# Mutating a nanobody against a KTSC domain-containing protein

Target, a KTSC domain-containing protein from unclassified Mesorhizobium: MPSTAIRNTHYDPSTKILSVWFVPSGARYDYEEVEPETYAAFRAAFSKGQFFNEFVRDRYRFQLVEEGRPRATGF

Starting nanobody, numbered sequentially: DVQLVESGGGLVQPGGSLRLSCAASGRTSEIKSMGWFRQAPGKEREFIGAIIFAIDKAYYAVSEKGRFTISRDNSKNTLYLQMNSLRPEDTAVYYCAAIALSDSYSDDDLEEYWGQGTLVTVSS

Computed backbone of the complex, before any changes:
């Protein structure tokens, strides 16, 4: 598995949704039911991508919320 | 502030093992994570792995493939890197790093601290 490249994140503690924007596409995924403690650990991680792969990617339900950059002439 | 001092580097033969230590001092209660990096001559600094203190779990760069293990002692002021099955390409300066809260006490104010490094040479 190649390393995951993260552009930025946003966390809403009232909804417990962690939003993650990935490079290079800019696609946004919303991860659900993420505890505030998990977000705090993520913020304190040296490699956000490696933390994500180990502790987030396969541990929370998620939704694709914003598609990234189109591949070709798809607009 | 936080000070980090690595030790345990040295010359080791291929196939050998070595354990590095990183002693933290200063405002150690503010440390949220500690990790290991390395830099070989002419290469970029490379993440090896880290521990997040709140969850007390280590995570590693994919490239390490289980040869390296990170741990810390019960005092939580010393981080270790156990390196097994060493190869000449593991020759590098190994750095300890920490992420800690700044003086502001805000969870948004994290700072990185770096040790001076310890040299590991793997050569027959």
């Amino acid at each position: 598995m190649p390393s995951t490249a993260i552009r930025n994140t946003h966390y809403d503690p009232s909804t417990k949704i962690l939003s993650v924007w990935f490079v290079p596409s800019g696609a946004r995924y919303d991860y659900e039911e993420v505890e505030p403690e998990t977000y705090a650990a993520f913020r304190a991680a040296f490699s956000k991508g490696q933390f994500f792969n180990e502790f987030v990617r396969d541990r929370y339900r998620f939704q694709l919320v914003e598609e990234g950059r189109p591949r070709a002439t798809g607009f | 502030d936080v000070q980090l001092v690595e030790s345990g580097g040295g010359l080791v033969q291929p196939g050998g093992s070595l354990r590095l230590s990183c002693a933290a001092s200063g405002r150690t209660s503010e440390i949220k994570s500690m990790g290991w990096f390395r830099q070989a001559p002419g290469k970029e600094r490379e993440f090896i792995g880290a521990i997040i203190f709140a969850i007390d779990k280590a995570y590693y760069a994919v490239s390490e493939k289980g040869r390296f293990t990170i741990s810390r002692d019960n005092s939580k002021n010393t981080l270790y890197l156990q390196m097994n099955s060493l190869r000449p390409e593991d020759t590098a300066v190994y750095y300890c790093a920490a992420i800690a809260l700044s003086d502001s006490y805000s969870d948004d104010d994290l700072e990185e601290y770096w040790g001076q490094g310890t040299l590991v040479t793997v050569s027959s």

All structures and binding effects described here were computed, not measured.

## Ser33Trp

Predicted affinity fell sharply with Ser33Trp in CDR1. The serine had hydrogen-bonded to the backbone of target Ala44, whereas the variant could not be placed reliably on the target. A bulky indole probably does not fit so close to that backbone. The starting design remained the current lead.

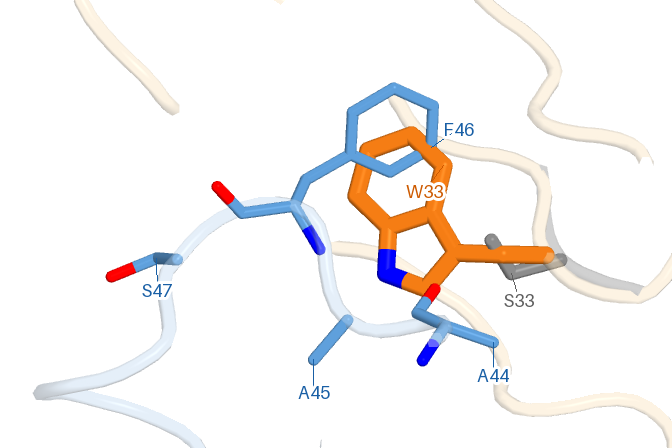
Ser33Trp overlaid on the earlier pose near target Ala44 to Ser47, with the old side chain gray, the new one orange and target residues blue. Each close-up shows one of several predicted models, with close polar atoms joined by dashes; the text follows the consensus of the predictions, so the two can differ.

## Ser33Arg/Met34Phe

The CDR1 pair Ser33Arg/Met34Phe ranked far lower and was dropped. It replaced the hydrogen-bonding serine and a methionine that only grazed target Phe46, and no dependable binding mode emerged. Crowding at position 33 would fit the tryptophan result, although either mutation could be responsible.

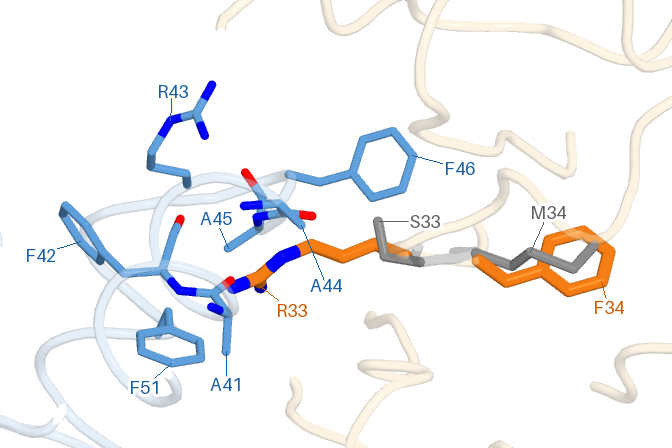
Ser33Arg/Met34Phe overlaid on the earlier pose, with target Ala41 to Phe46 and Phe51.

## Ala97Val

Ala97Val, in CDR3, was expected to hurt and was not kept. The alanine's methyl group had rested against target Phe46; with valine, the binding geometry became uncertain. There may be too little room beside the ring for a branched side chain.

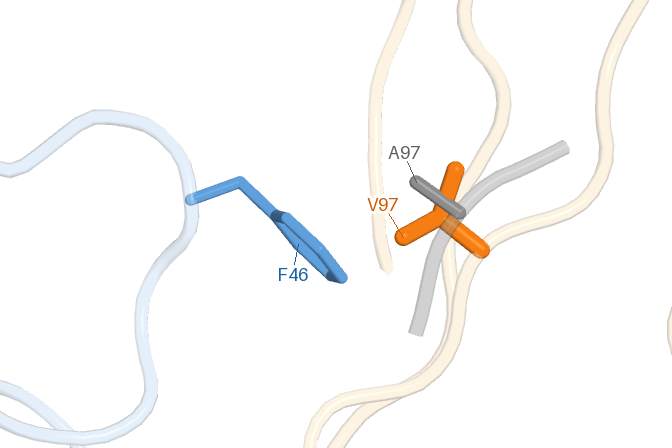
Ala97Val beside target Phe46.

## Gly35Arg/Leu110Met

The modelled interface deteriorated severely with Gly35Arg/Leu110Met, which was discarded. In the current lead, Gly35 of CDR1 lay at the edge of target Phe46, and Leu110 of CDR3 leaned on target Arg43. The variant gave no trustworthy complex. Arginine may have crowded Phe46, but neither mutation was tested alone.

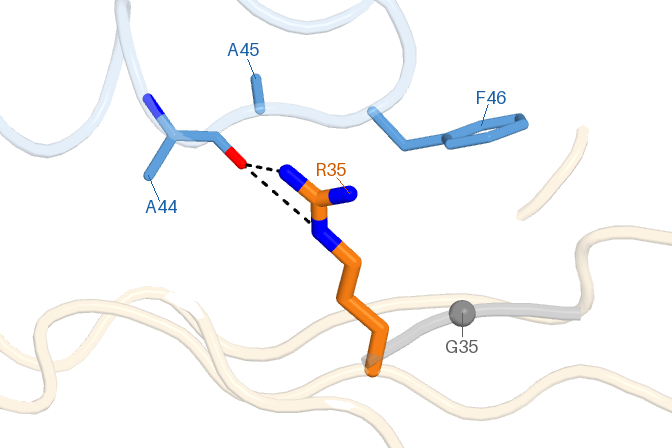
Gly35Arg with target Ala44, Ala45 and Phe46.

## Tyr59Asn

Tyr59Asn in CDR2 left predicted affinity essentially unchanged. Tyrosine had hydrogen-bonded to the backbone of target Phe46 and lain against Gln50, Phe51, Glu54 and Phe55. Asparagine instead hydrogen-bonded to Glu54, while binder Asp108 lost its salt bridge to target Arg43. The new bond may have offset some of these losses. Tyrosine was retained.

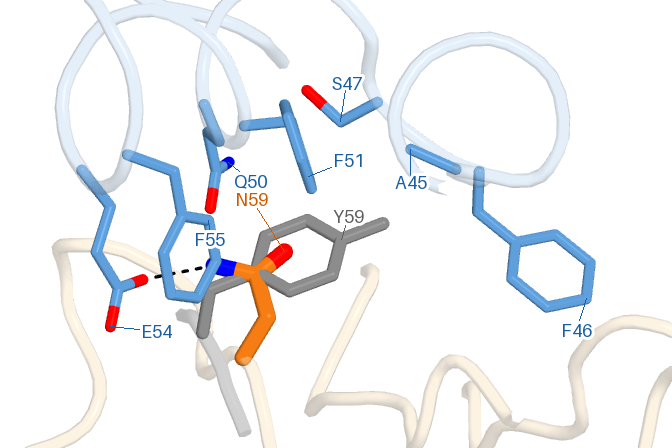
Tyr59Asn among target Phe46, Gln50, Phe51, Glu54 and Phe55.

## Asp109Ile

The CDR3 variant Asp109Ile ranked about level with the current lead and was not adopted. Neither side chain made lasting contact with the target, which probably explains why exchanging a charge for a hydrophobic group mattered so little.

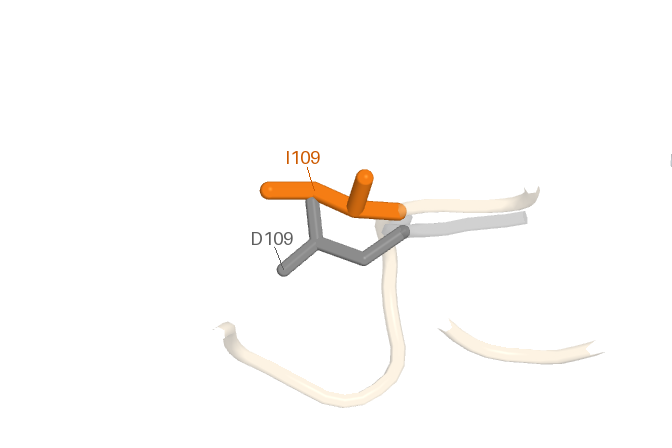
Asp109Ile, with no target residue near enough to draw.

## Lys57Ser

Predicted affinity rose with Lys57Ser in CDR2, and this variant became the current lead. Both residues touched target Phe55, but a short, neutral serine may suit that aromatic surface better than a flexible, charged lysine. Elsewhere, a backbone hydrogen bond to target Arg43 moved from binder Asp107 to Asp108, although the same shift had accompanied Asp109Ile without benefit.

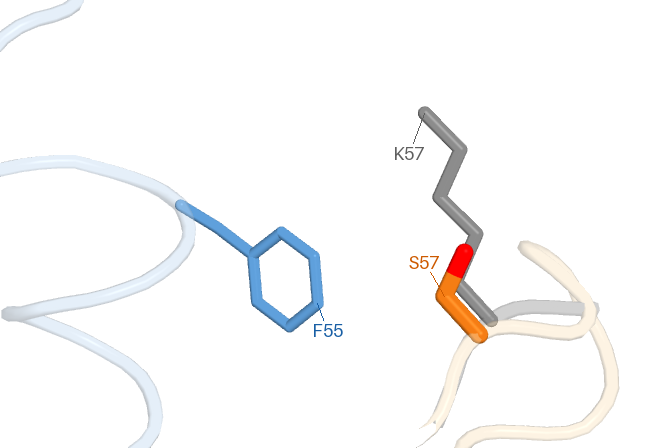
Lys57Ser next to target Phe55.

## Ile52Tyr/Asp107Pro

With Ile52Tyr/Asp107Pro, the modelled interface improved greatly, and both mutations joined Ser57 in the current lead. In CDR2, Ile52 had contacted target Ala41, Ala45 and Phe51. Tyrosine covered Ala44, Ala45, Phe51 and Phe55, and nearby binder Ala54 settled against target Glu37 and Ala41. Binder Tyr59, however, lost its hydrogen bond to the target backbone.

In CDR3, Asp107 had only brushed target Arg43, and proline made no persistent contact. The aromatic ring may have filled the hydrophobic patch better, and proline may have stiffened its loop, but their contributions were not separated.

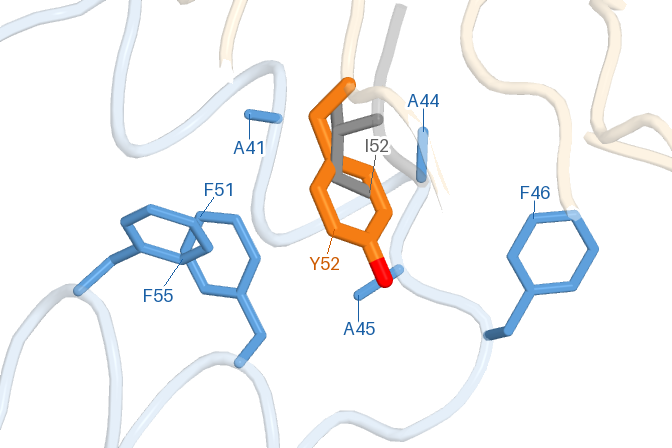
Ile52Tyr amid target Ala41, Ala44, Ala45, Phe46, Phe51 and Phe55.

## Glu112Leu

Glu112Leu in CDR3 made no appreciable difference to the ranking and was left out. Leucine sat against target Phe46, which glutamate had scarcely reached. Meanwhile, binder Ser33 lost its packing against target Ala44, as did framework Phe47 against target Gln50, so gains and losses may have cancelled.

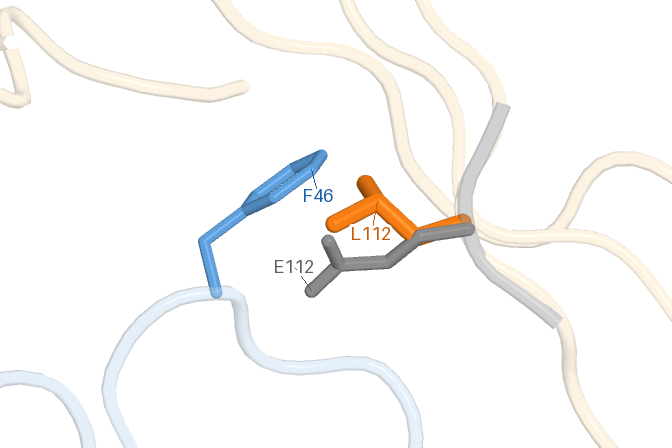
Glu112Leu alongside target Phe46.

## Asp108Gln

Predicted affinity decreased steeply with Asp108Gln in CDR3, so aspartate stayed. Both residues hydrogen-bonded to target Arg43 through their own backbone, and the contacts do not readily explain so large an effect. Negative charge near the arginine may matter, since Asp108 had formed a salt bridge with it in the starting design.

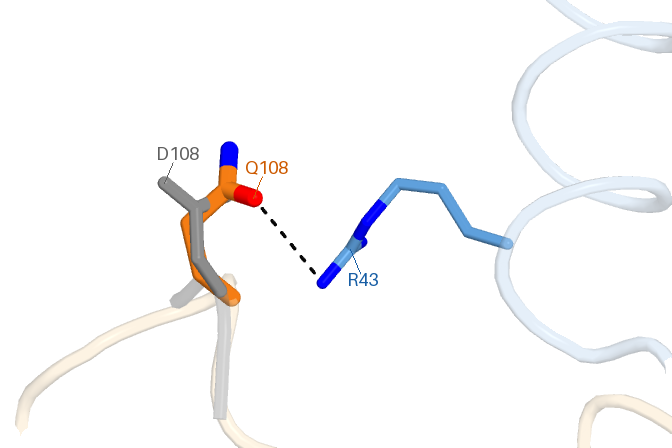
Asp108Gln with target Arg43.

## Ala54Lys

Ala54Lys in CDR2 ranked far below the current lead and was rejected. Alanine had nestled against Glu37, Ala40 and Ala41 on a target helix, while the lysine variant had no reliable placement. Although lysine could in principle pair with the glutamate, its length was probably too much for this close approach.

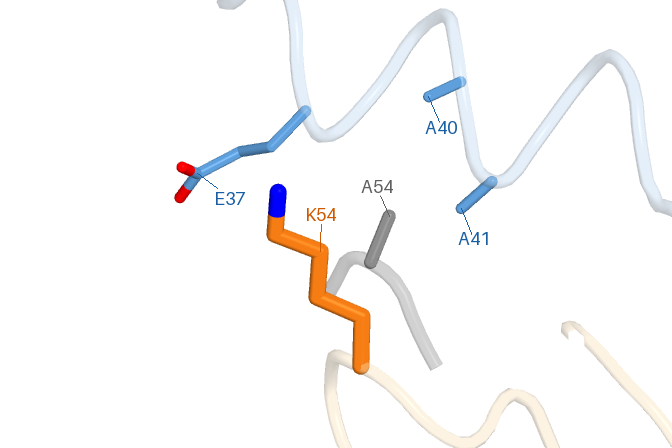
Ala54Lys near target Glu37, Ala40 and Ala41.

## Ala50Gly

The CDR2 mutation Ala50Gly was expected to hurt badly and was not carried forward. Removing the methyl group ended this position's contact with target Phe46, and binder Phe47 lost touch with target Gln50. Glycine may have left a cavity beside Phe46 or loosened the binder's backbone.

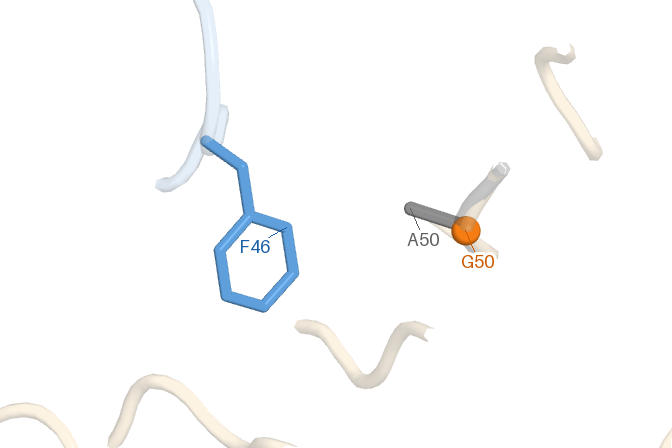
Ala50Gly beside target Phe46.

## Ala58Tyr

Predicted affinity increased with Ala58Tyr in CDR2, making this variant the current lead. Alanine and tyrosine alike only skimmed target Phe55, but binder Tyr52 gained a hydrogen bond to the backbone of target Phe46. The benefit was therefore plausibly indirect, arising from a small adjustment of CDR2.

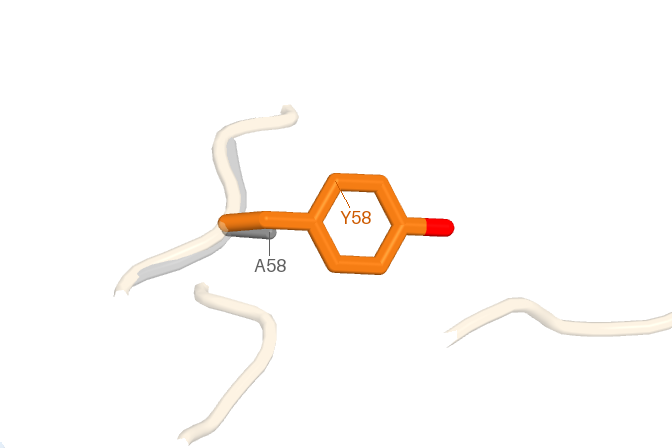
Ala58Tyr, with no target residue within drawing range.

## Met34Val

The ranking held steady with Met34Val in CDR1, and methionine was kept. Both side chains made only glancing contact with target Phe46, suggesting a minor role at the interface. An added contact between binder Ala54 and target Ala40 brought no evident benefit.

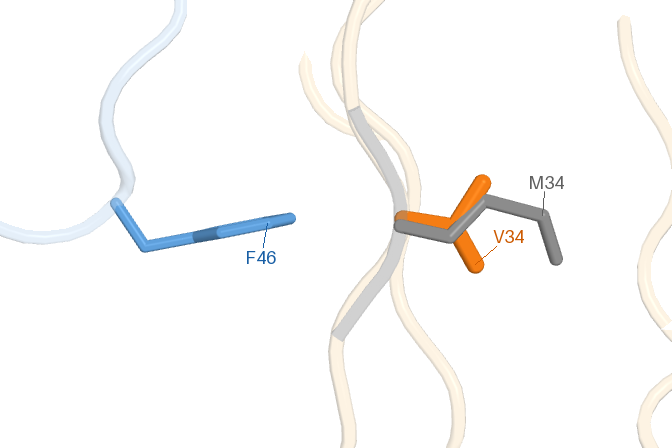
Met34Val near target Phe46.

## Tyr52Phe

Tyr52Phe in CDR2 made the modelled interface deteriorate markedly, so tyrosine remained. Phenylalanine preserved the contacts with target Ala44, Ala45, Phe51 and Phe55, and it reached Ala41, which binder Ala54 no longer contacted. The hydrogen bond to the backbone of target Phe46 disappeared. Because the side chains differ only by a hydroxyl group, that bond is the likeliest explanation.

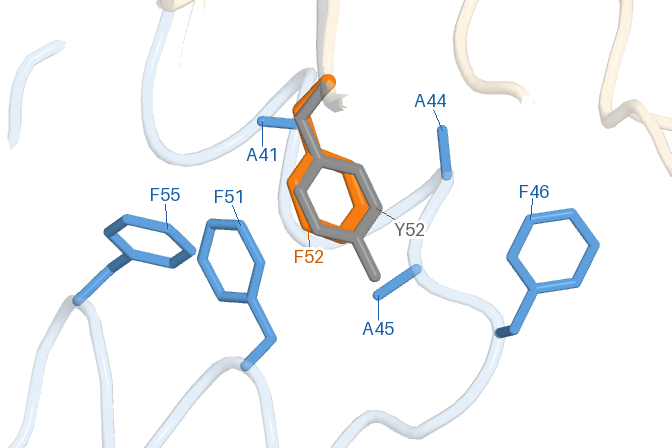
Tyr52Phe among target Ala41, Ala44, Ala45, Phe46, Phe51 and Phe55.

## Met34Leu/Tyr52Phe

With Met34Leu/Tyr52Phe, predicted affinity fell heavily and the current lead stood. Leu34 in CDR1 lacked any stable target contact, where methionine had grazed Phe46. Phe52 in CDR2 again lacked the hydrogen bond to the target backbone. Tyr52Phe alone had caused a large drop, so leucine need not have contributed.

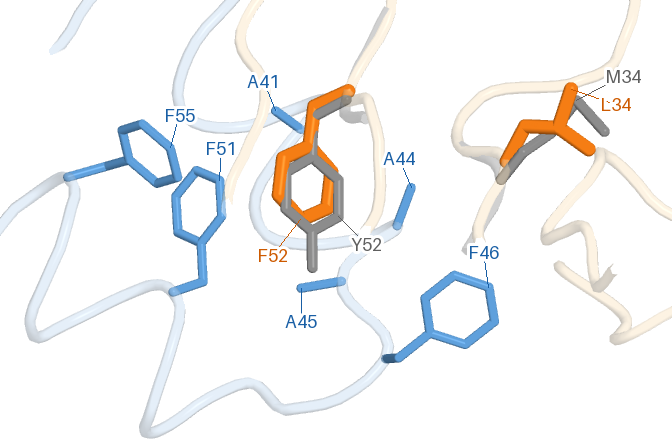
Met34Leu/Tyr52Phe with target Ala41, Ala44 to Phe46, Phe51 and Phe55.

## Asp103Pro

Asp103Pro in CDR3 was expected neither to help nor to hurt, and it was not adopted. Neither residue engaged the target consistently, and the loop apparently tolerated proline's restricted backbone.

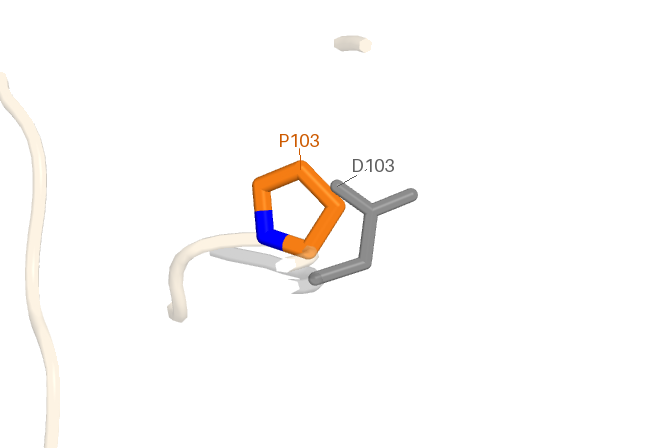
Asp103Pro, with no target residue close enough to show.

## The final lead

The best design carried Ile52Tyr/Lys57Ser/Ala58Tyr/Asp107Pro. It ranked far higher than the starting nanobody, and its interface was predicted with confidence.

Final sequence: DVQLVESGGGLVQPGGSLRLSCAASGRTSEIKSMGWFRQAPGKEREFIGAIYFAIDSYYYAVSEKGRFTISRDNSKNTLYLQMNSLRPEDTAVYYCAAIALSDSYSPDDLEEYWGQGTLVTVSS

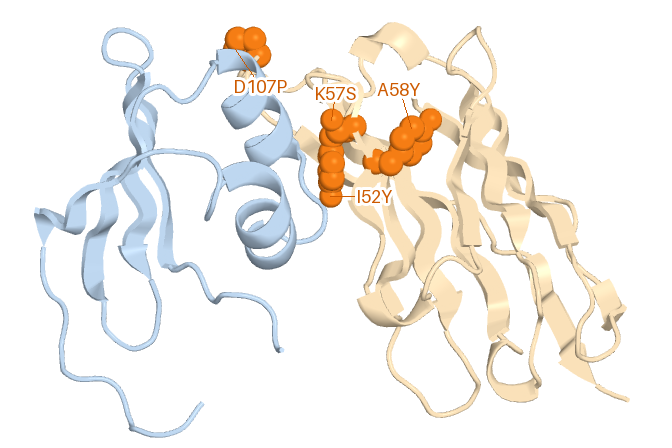
The final complex, with the target pale blue, the binder pale orange and the mutated side chains as orange spheres.

## What this target wants from a binder

The predictions favored a snug hydrophobic enclosure for target Phe46, built from binder Phe37, Phe47, Ala50, Ala97 and Ile99. Size appeared critical, as alanine outranked glycine at position 50 and valine at position 97.

In CDR2, they favored tyrosine at 52, with its ring against target Phe51 and Phe55 and a hydrogen bond to the Phe46 backbone. Serine was preferred to lysine at binder position 57, and tyrosine to alanine at 58. Binder Ile55 and Tyr59 extended the contact with the target's helices, although asparagine was tolerated at 59.

Small residues suited the closest approaches: binder Ser33 at target Ala44, and binder Ala54 at target Glu37 and Ala41. Beside target Arg43, where binder Leu110 provided packing, the models preferred an acidic Asp108 to glutamine.

The predictions argued against bulk at binder positions 33 and 54, possibly also at 35, and against removing the Tyr52 hydroxyl. Single mutations at the peripheral positions 34, 103, 109 and 112 offered little predicted gain.